Reading an antibody interface on a Thalassospira marina HTH-like protein

The binder covers a mostly helical surface of an HTH-like domain-containing protein from Thalassospira marina, where charged and amide side chains mingle with a few hydrophobic ones. The binder is an antibody Fv. Every structure and binding effect here is a model's prediction, and none has been measured.

The target sequence is: MNERDLVNVLNEMYEGAASGEAAVMVHLFGIKYANQIKAADTSPSRLAKLSNVPDSYGVEINKGVNLSKFVSVK

The starting Fv is: VH: EVHLVESGGGLVQPGRSLRLSCAASGFTFSTKSMHWVRQAPGKGLEWVSDISNGGYFIGYADSVKGRFTVSRDNAKNSLYLQMNSLRGEDTAIYYCAKLRTLPERPPIKFLDVWGQGTTVTVSS VL: DIQMTQSPILLSASVGDRVTITCRASQSISSNLNWYQQRTNGSPRLLIYAASNLYSGVPSRFSGSGSGTDFTLTINSLQPDDEADYYCQQVYTNSPFTFGAGTRLEIK

Predicted structure:
């Protein structure tokens, strides 16, 4: 899974979020794709810059990546 | 309703240039990767180019590299294909198409919406 | 680049027949294969994505199978409206995202 695919998926999850759940879906992206982000030699901040999420949501992606050690997406 | 409408096709001489446009409506254009696919008369589909949502990732078929430039204007919901140094083999119907990416692991990708096409004829 | 070899080039069959179109990739693409239909004077439309998933609004007589290099589109009870050209496309990792040369399906 390359950086381009990760950006496409991030945009899909962000756009598809229910009202008030945009940050939640970005957290879920970070949880679900933590291993793929590492393997693609990219970063939460770079993925935010390449996508339609606010640049500050790099922090929200990173929180999801860190949570992935403890939780998984249903 | 999701729509893609291509325009800018026409008859041009070899070596000339032409600029195609694709107008998008009914979806958030700025979050979608877009593709150009062409079809020569009586022939099959040929992938030509793609561009990511922000324009940071661009691909071209070998047959058009160096001659064609894909671009987008997200404020105008528009996709463009600048075609320079046109050749007879570039004669085709040109379609724009929208990429859908499902958030699976691995991701699932497909072209879910296509325009009606615009015809480019390159002839002396 | 990944080459897609599609066969047969031309297929002639009768209403009610079961027909099979095949597509072979020059390397493993896992399940990253889509099938499109194009009727005369029409634009392509998606039939099957990820090798075997039926797209919304496509009749259930269409099905897809395969993984790796060998893929099959099946129409189980051919209808007059199925007269069209059919294309496979690989979408494995990076561009180019190449198509097969196509199969023309004619109804007798």
């Amino acid at each position: 899974m390359n950086e381009r695919d990760l950006v496409n998926v991030l945009n899909e999850m962000y756009e598809g979020a229910a009202s008030g759940e945009a940050a939640v879906m970005v957290h879920l992206f970070g949880i679900k794709y933590a291993n793929q982000i590492k393997a693609a030699d990219t970063s939460p901040s770079r993925l935010a810059k390449l996508s339609n999420v606010p640049d500050s949501y790099g922090v929200e992606i990173n929180k999801g990546v860190n949570l992935s050690k403890f939780v998984s997406v249903k | 309703e999701v729509h893609l409408v291509e325009s800018g096709g026409g008859l041009v001489q070899p070596g000339r240039s032409l600029r195609l446009s694709c107008a998008a409506s009914g979806f958030t254009f700025s979050t979608k990767s877009m593709h150009w696919v062409r079809q020569a008369p009586g022939k099959g589909l040929e992938w030509v180019s793609d561009i990511s949502n922000g324009g940071y990732f661009i691909g071209y078929a070998d047959s058009v590299k160096g001659r064609f430039t894909v671009s987008r204007d997200n404020a105008k919901n528009s996709l463009y294909l600048q075609m320079n140094s046109l050749r007879g083999e570039d004669t085709a119907i040109y379609y724009c198409a929208k990429l859908r990416t499902l958030p699976e692991r691995p991701p699932i990708k497909f072209l879910d919406v296509w325009g009606q096409g615009t015809t480019v004829t390159v002839s002396s | 680049d990944i080459q897609m070899t599609q066969s047969p080039i031309l297929l002639s069959a009768s209403v009610g027949d079961r027909v099979t179109i095949t597509c072979r990739a020059s390397q493993s693409i896992s399940s990253n294969l889509n099938w499109y239909q194009q009727r005369t004077n029409g634009s392509p439309r998606l039939l099957i994505y990820a090798a075997s998933n039926l797209y919304s609004g496509v009749p259930s007589r269409f099905s897809g199978s395969g993984s790796g290099t060998d893929f099959t589109l099946t129409i189980n009870s051919l209808q007059p409206d199925d007269e069209a050209d059919y294309y496979c496309q690989q979408v494995y990792t990076n561009s180019p995202f190449t198509f097969g040369a196509g199969t023309r399906l004619e109804i007798k």

Antibody residues are marked HC (heavy chain) or LC (light chain) and numbered sequentially along each chain, not by an antibody scheme. Unmarked residues are the target's. Each candidate is made from, and compared with, the best design so far, called the template.

The first candidate has valine in place of HC Thr101, which rests against Asn8 from CDR-H3. The change is predicted to be tolerated, with no real gain, and the template stays. Valine keeps the Asn8 contact, suggesting that the branched shape matters more than the hydroxyl.

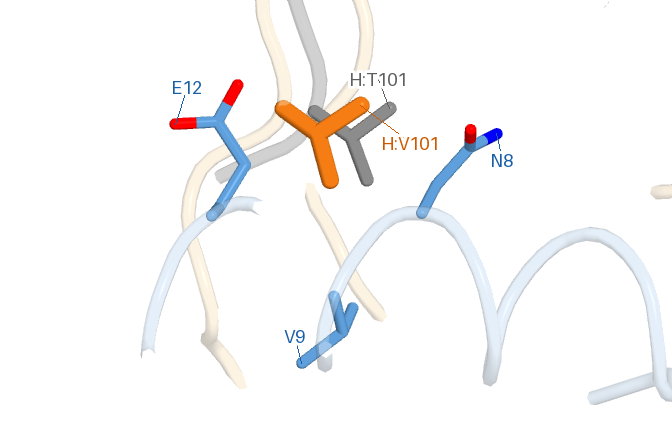
Valine in place of HC Thr101 near Asn8, Val9 and Glu12, with the old side chain gray, the new one orange and target residues blue. Dashes in these pictures mark polar contacts in a single prediction; a bond that most other predictions lack is treated as absent in the text.

Next, tryptophan goes in place of HC Asp50, which forms a salt bridge with Arg4, and threonine in place of HC Leu99, which grazes Asn8. The pair is predicted to be severely damaging. The model cannot place the antibody reliably. Trading arginine's charge partner for a bulky ring is a plausible cause, though either change could be responsible.

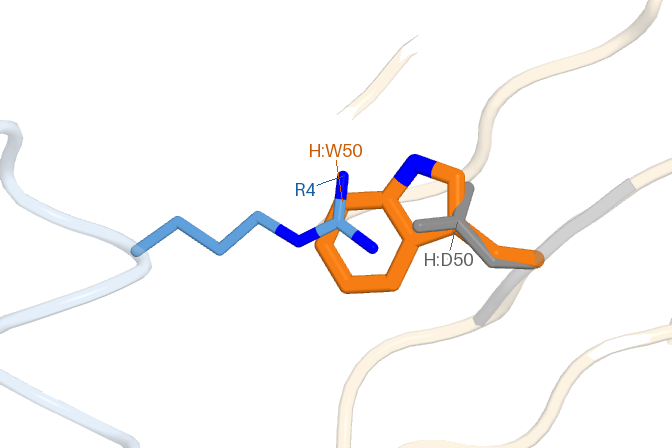
Tryptophan in place of HC Asp50, overlaid on the template's pose beside Arg4.

Arginine in place of HC Ser33, which hydrogen-bonds to Asn8, comes with phenylalanine in place of LC Ser95, which just reaches Arg4. This candidate is far less likely to bind, by the model. No dependable pose emerges. Both changes add bulk near Arg4, and the arginine may also repel it.

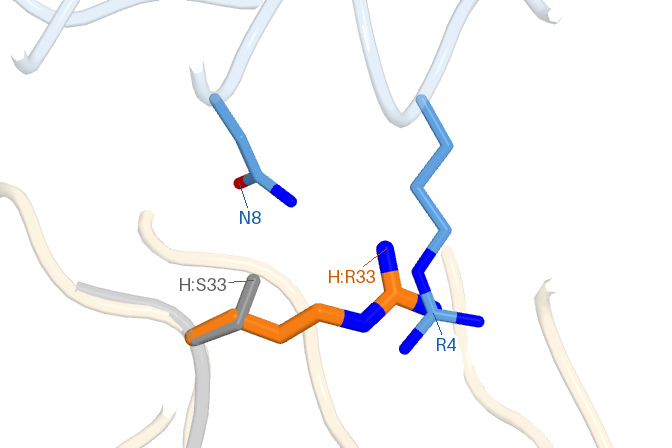
Arginine in place of HC Ser33, overlaid on the template's pose near Arg4 and Asn8.

Another candidate carries proline in place of LC Asn94, the CDR-L3 residue hydrogen-bonded to Asn2. This is computed to be strongly unfavorable, and the binding geometry becomes uncertain. Proline has no polar side chain and restricts the backbone, either of which might disturb this edge of the interface.

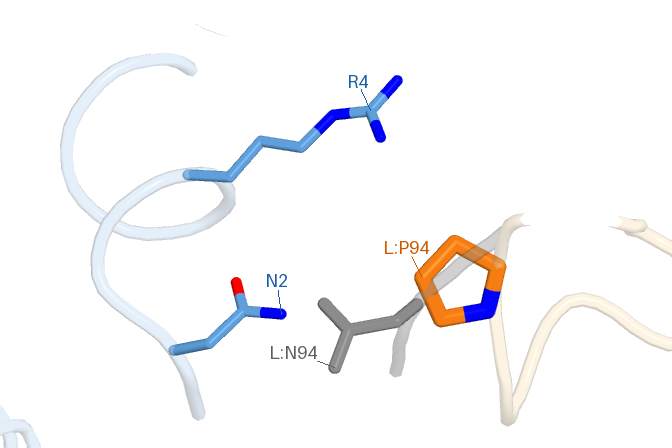
Proline in place of LC Asn94, overlaid on the template's pose near Asn2 and Arg4.

Glutamine in place of HC Thr28 is paired with aspartate in place of HC Asn53. The old residues hydrogen-bond to Glu15 and Asn52, respectively. Together the changes are expected to hurt badly, and there is no trustworthy complex to inspect. Aspartate resembles asparagine in shape but cannot donate a side-chain hydrogen bond, which may contribute.

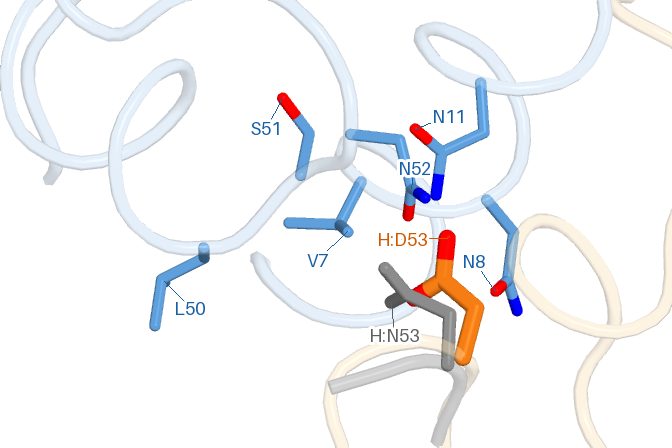
Aspartate in place of HC Asn53, overlaid on the template's pose near Asn11, Leu50 and Asn52.

In CDR-H3, asparagine goes in place of HC Arg100, the salt-bridge partner of Glu12, and serine in place of HC Pro103, which lies against Met13 and bonds through its backbone to the target's Lys32 and Tyr33. The combination is predicted to destabilize the complex greatly. The pose is unresolved, perhaps because the loop loses both a charge and a rigid ring.

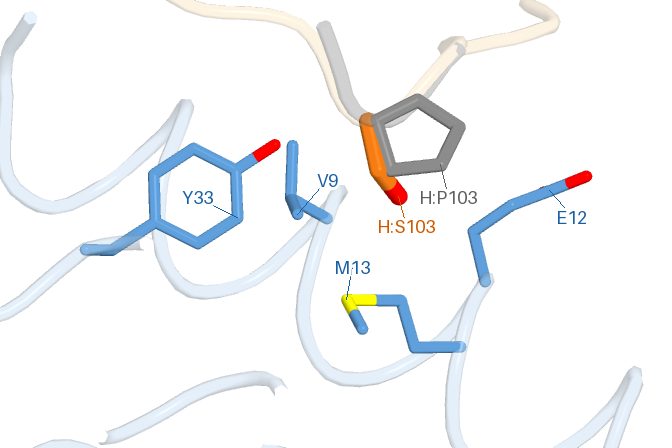
Serine in place of HC Pro103, overlaid on the template's pose near Glu12, Met13 and Tyr33.

The following candidate has tyrosine in place of HC Asp50 and leucine in place of HC Asn53, whose partners are Arg4 and Asn52. It is predicted to be very damaging, and the model settles on no clear arrangement. Two polar pairings are removed at once, so their costs cannot be separated.

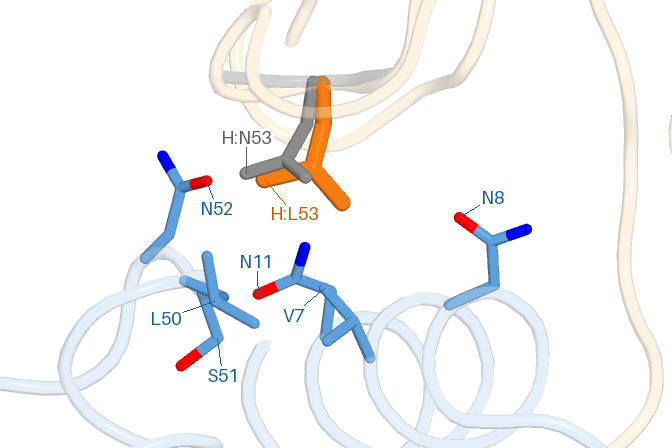
Leucine in place of HC Asn53, overlaid on the template's pose near Asn11, Leu50 and Asn52.

Alanine in place of HC Asn53, the partner of Asn52, accompanies phenylalanine in place of HC Leu111, which has no persistent target contact. The result is computed to be highly unfavorable. Alanine only brushes Asn11 and Asn52, and phenylalanine stays off the target. The missing amide may matter, but so might an indirect effect of the ring on CDR-H3.

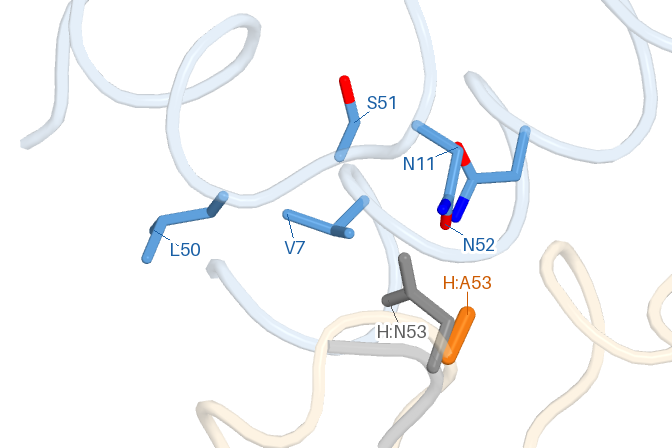
Alanine in place of HC Asn53, with Asn11, Leu50 and Asn52.

Then comes arginine in place of HC Phe57, which covers Glu3, Arg4 and Leu50, with serine in place of LC Asn94, bonded to Asn2. Binding is much less likely, by the model, and the pose cannot be trusted. Losing the ring and adding positive charge beside Arg4 could explain this, though the serine may share the blame.

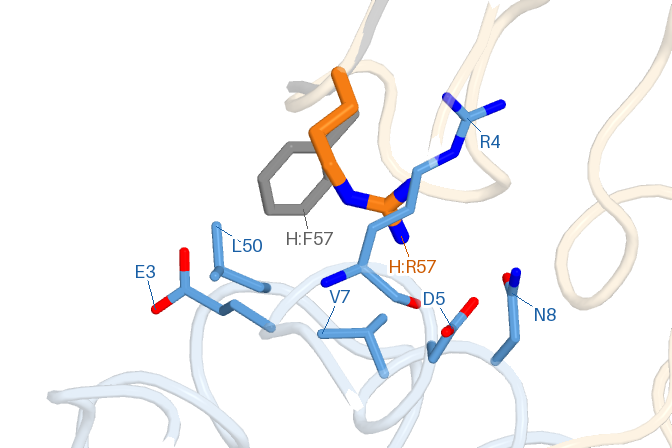
Arginine in place of HC Phe57, overlaid on the template's pose near Glu3, Arg4 and Leu50.

Aspartate in place of LC Asn94 alters the same partner of Asn2, with no other change. It is predicted to be advantageous and becomes the template. The carboxylate forms a salt bridge with Arg4, so the gain probably comes from placing negative charge near that arginine without adding bulk.

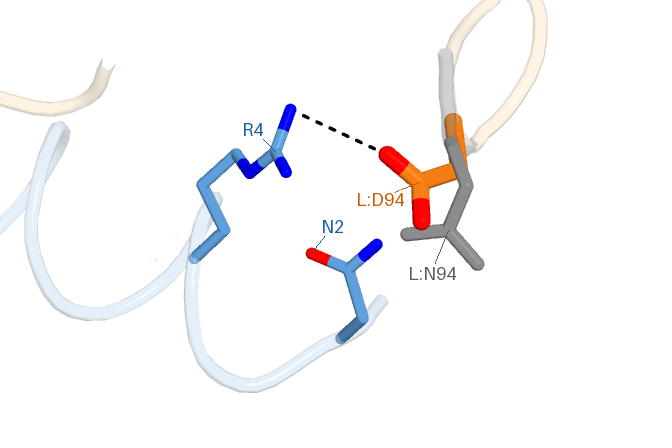
Aspartate in place of LC Asn94, with Asn2 and Arg4.

On this template, lysine goes in place of HC Thr31, which touches Asn11 and Asn52 and hydrogen-bonds to Glu15, and proline in place of LC Asp94, now paired with Arg4. The pair is expected to hurt. Lysine lies against Asn11 and Tyr14 without bonding to Glu15, proline scarcely reaches Arg4, and HC Asn53 trades its bonds with Leu50 and Asn52 for one with Asn11. The lost salt bridge is a likely contributor.

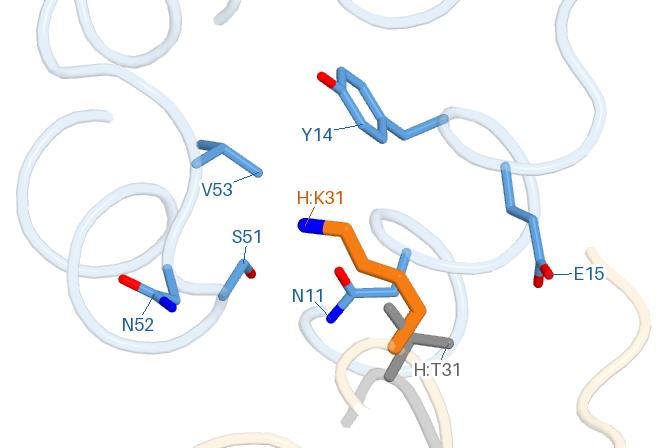
Lysine in place of HC Thr31, with Asn11, Tyr14, Glu15 and Asn52.

Glutamate in place of HC Ser33, bonded to Asn8, is combined with tyrosine in place of HC Phe57, the ring over Glu3, Arg4 and Leu50. These changes are predicted to stabilize the complex, and both enter the template. Glutamate keeps the Asn8 bond and adds a salt bridge to Arg4, while tyrosine stays against Glu3 and Arg4 and hydrogen-bonds to Glu3. HC Tyr56 gains a bond to Arg46, and LC Asp94 switches from Arg4 to Asn2. Each change appears to add a polar partner while preserving an existing contact, and either may carry the gain.

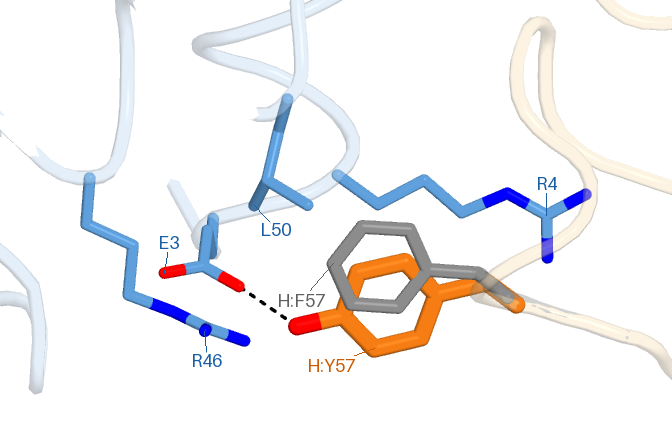
Tyrosine in place of HC Phe57, with Glu3, Arg4, Arg46 and Leu50.

The next candidate has glutamate in place of HC Asp50, still paired with Arg4, and leucine in place of HC Tyr56, which bonds to Arg46 and leans on it and Leu50. It is predicted to be tolerated but no better, so the template stands. Glutamate preserves the salt bridge, and leucine keeps only Leu50. The charge at HC position 50 seems more important than its reach, and the Arg46 bond may be dispensable.

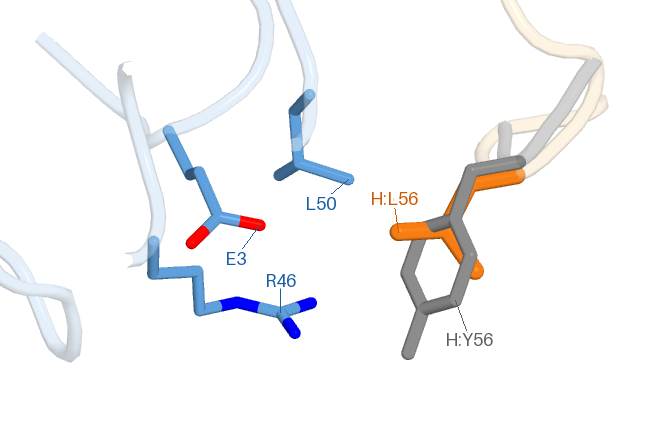
Leucine in place of HC Tyr56, with Glu3, Arg46 and Leu50.

Leucine in place of HC Pro107 alters a residue seated against Met1 and Asp5. This is computed to be strongly unfavorable. Leucine retains only Met1, HC Pro106 picks up Met1, Val9 and Tyr33, HC Arg100 loses Glu12, and HC Pro103 loses its bond to the target's Lys32. Such widespread effects suggest that the proline holds CDR-H3 in shape.

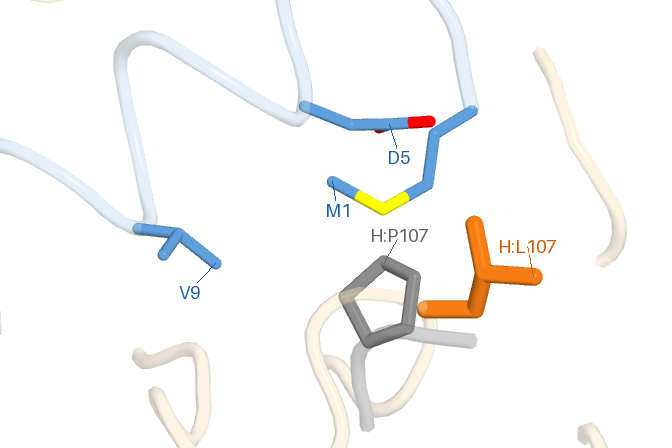
Leucine in place of HC Pro107, with Met1, Asp5 and Val9.

Alanine goes in place of HC Thr31, which contacts Asn11, Glu15 and Asn52, and isoleucine in place of HC Arg105, which lies on the target's Tyr33 and bonds to the backbone of its Lys32. The pair is expected to help and is carried into the template. Alanine fits against the same three residues and makes a backbone hydrogen bond to Asn11. Isoleucine nestles against the target's Lys32, Tyr33 and Gln36. HC Lys32 moves its salt bridge from Glu15 to Glu12, and HC Asn53 releases Asn52. A closer CDR-H1 fit, or less positive charge beside the target's lysine, could account for the improvement.

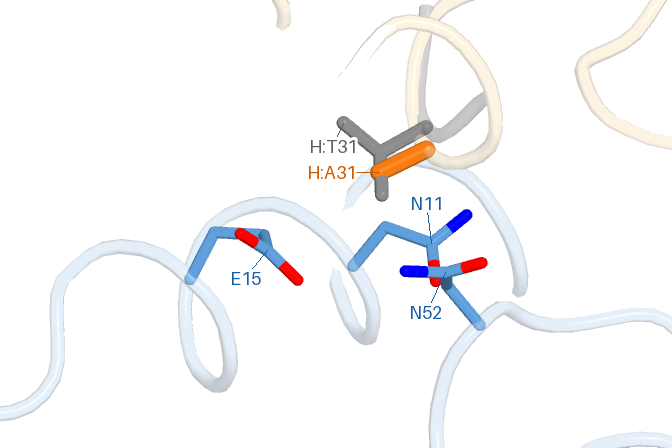
Alanine in place of HC Thr31, with Asn11, Glu15 and Asn52.

Lysine in place of HC Arg100 changes the residue that lies along Glu12 and pairs with its charge. The effect is computed to be about neutral, and the template is kept. Lysine makes the same contacts, so either long cation seems to serve.

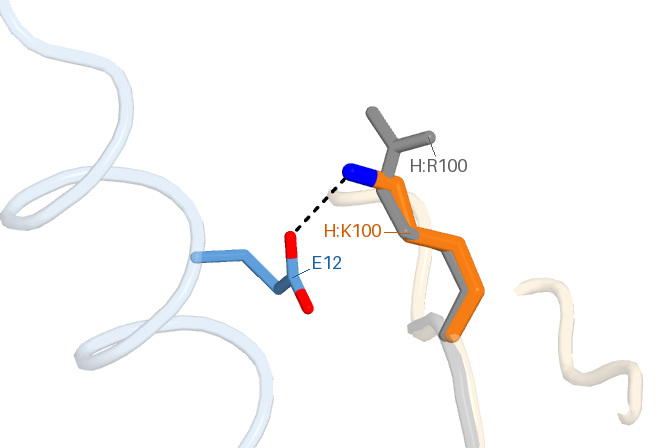
Lysine in place of HC Arg100, with Glu12.

Tyrosine in place of HC Asn53, now bonded to the Leu50 backbone, comes with serine in place of HC Pro107, which contacts Met1 and Asp5. This is predicted to destabilize the complex severely. Tyrosine lies against Ser51 and Asn52 without that bond, serine hardly reaches Asp5, and HC Ala31 loses its bond to Asn11. HC Pro106 shifts its contacts as it does in the leucine variant, which again suggests a distorted loop, though tyrosine may add to the cost.

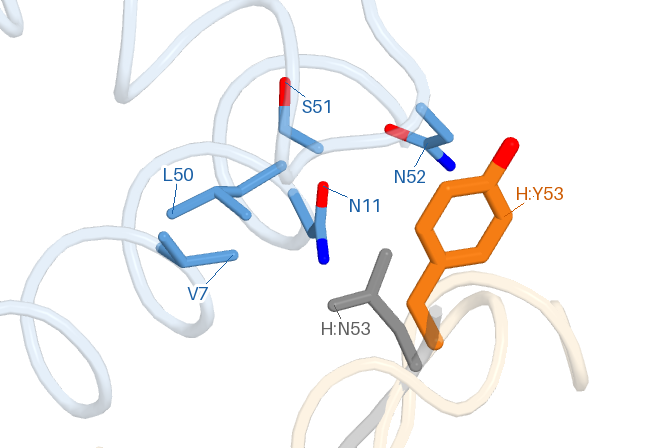
Tyrosine in place of HC Asn53, with Leu50, Ser51 and Asn52.

The best design overall is the last template, with HC Ala31, Glu33, Tyr57 and Ile105 and LC Asp94. Its modelled interface is confident, and it is predicted to be far more likely to bind than the start.

Its sequence is: VH: EVHLVESGGGLVQPGRSLRLSCAASGFTFSAKEMHWVRQAPGKGLEWVSDISNGGYYIGYADSVKGRFTVSRDNAKNSLYLQMNSLRGEDTAIYYCAKLRTLPEIPPIKFLDVWGQGTTVTVSS VL: DIQMTQSPILLSASVGDRVTITCRASQSISSNLNWYQQRTNGSPRLLIYAASNLYSGVPSRFSGSGSGTDFTLTINSLQPDDEADYYCQQVYTDSPFTFGAGTRLEIK

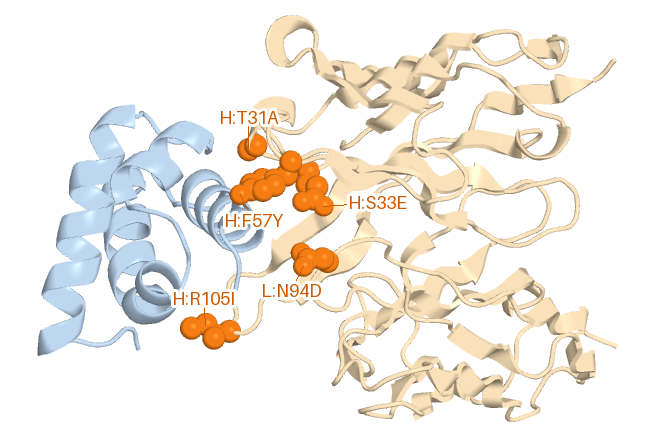
The final complex, with the target pale blue, the binder pale orange and side chains that differ from the start as orange spheres.

For this target, the predictions favor acidic side chains around Arg4: glutamate at HC position 33, aspartate or glutamate at HC 50, and aspartate at LC 94, which can also engage Asn2. The target's acids call for positive partners, with arginine or lysine at HC 100 and HC Lys32 facing Glu12, and HC Lys109 facing Asp5. Tyrosine at HC 57 suits Glu3 and Arg4, a small residue at HC 31 fits by Asn11, and isoleucine at HC 105 suits the patch around Tyr33, although these changes are only seen in pairs. HC 56 and HC 101 allow some latitude.

The predictions also favor keeping HC Pro107 and, less certainly, HC Pro103 and Asn53, whose replacements always accompany another change. They argue against proline at LC 94 and, from paired changes, against positive charge near Arg4 or an aromatic ring at HC 50.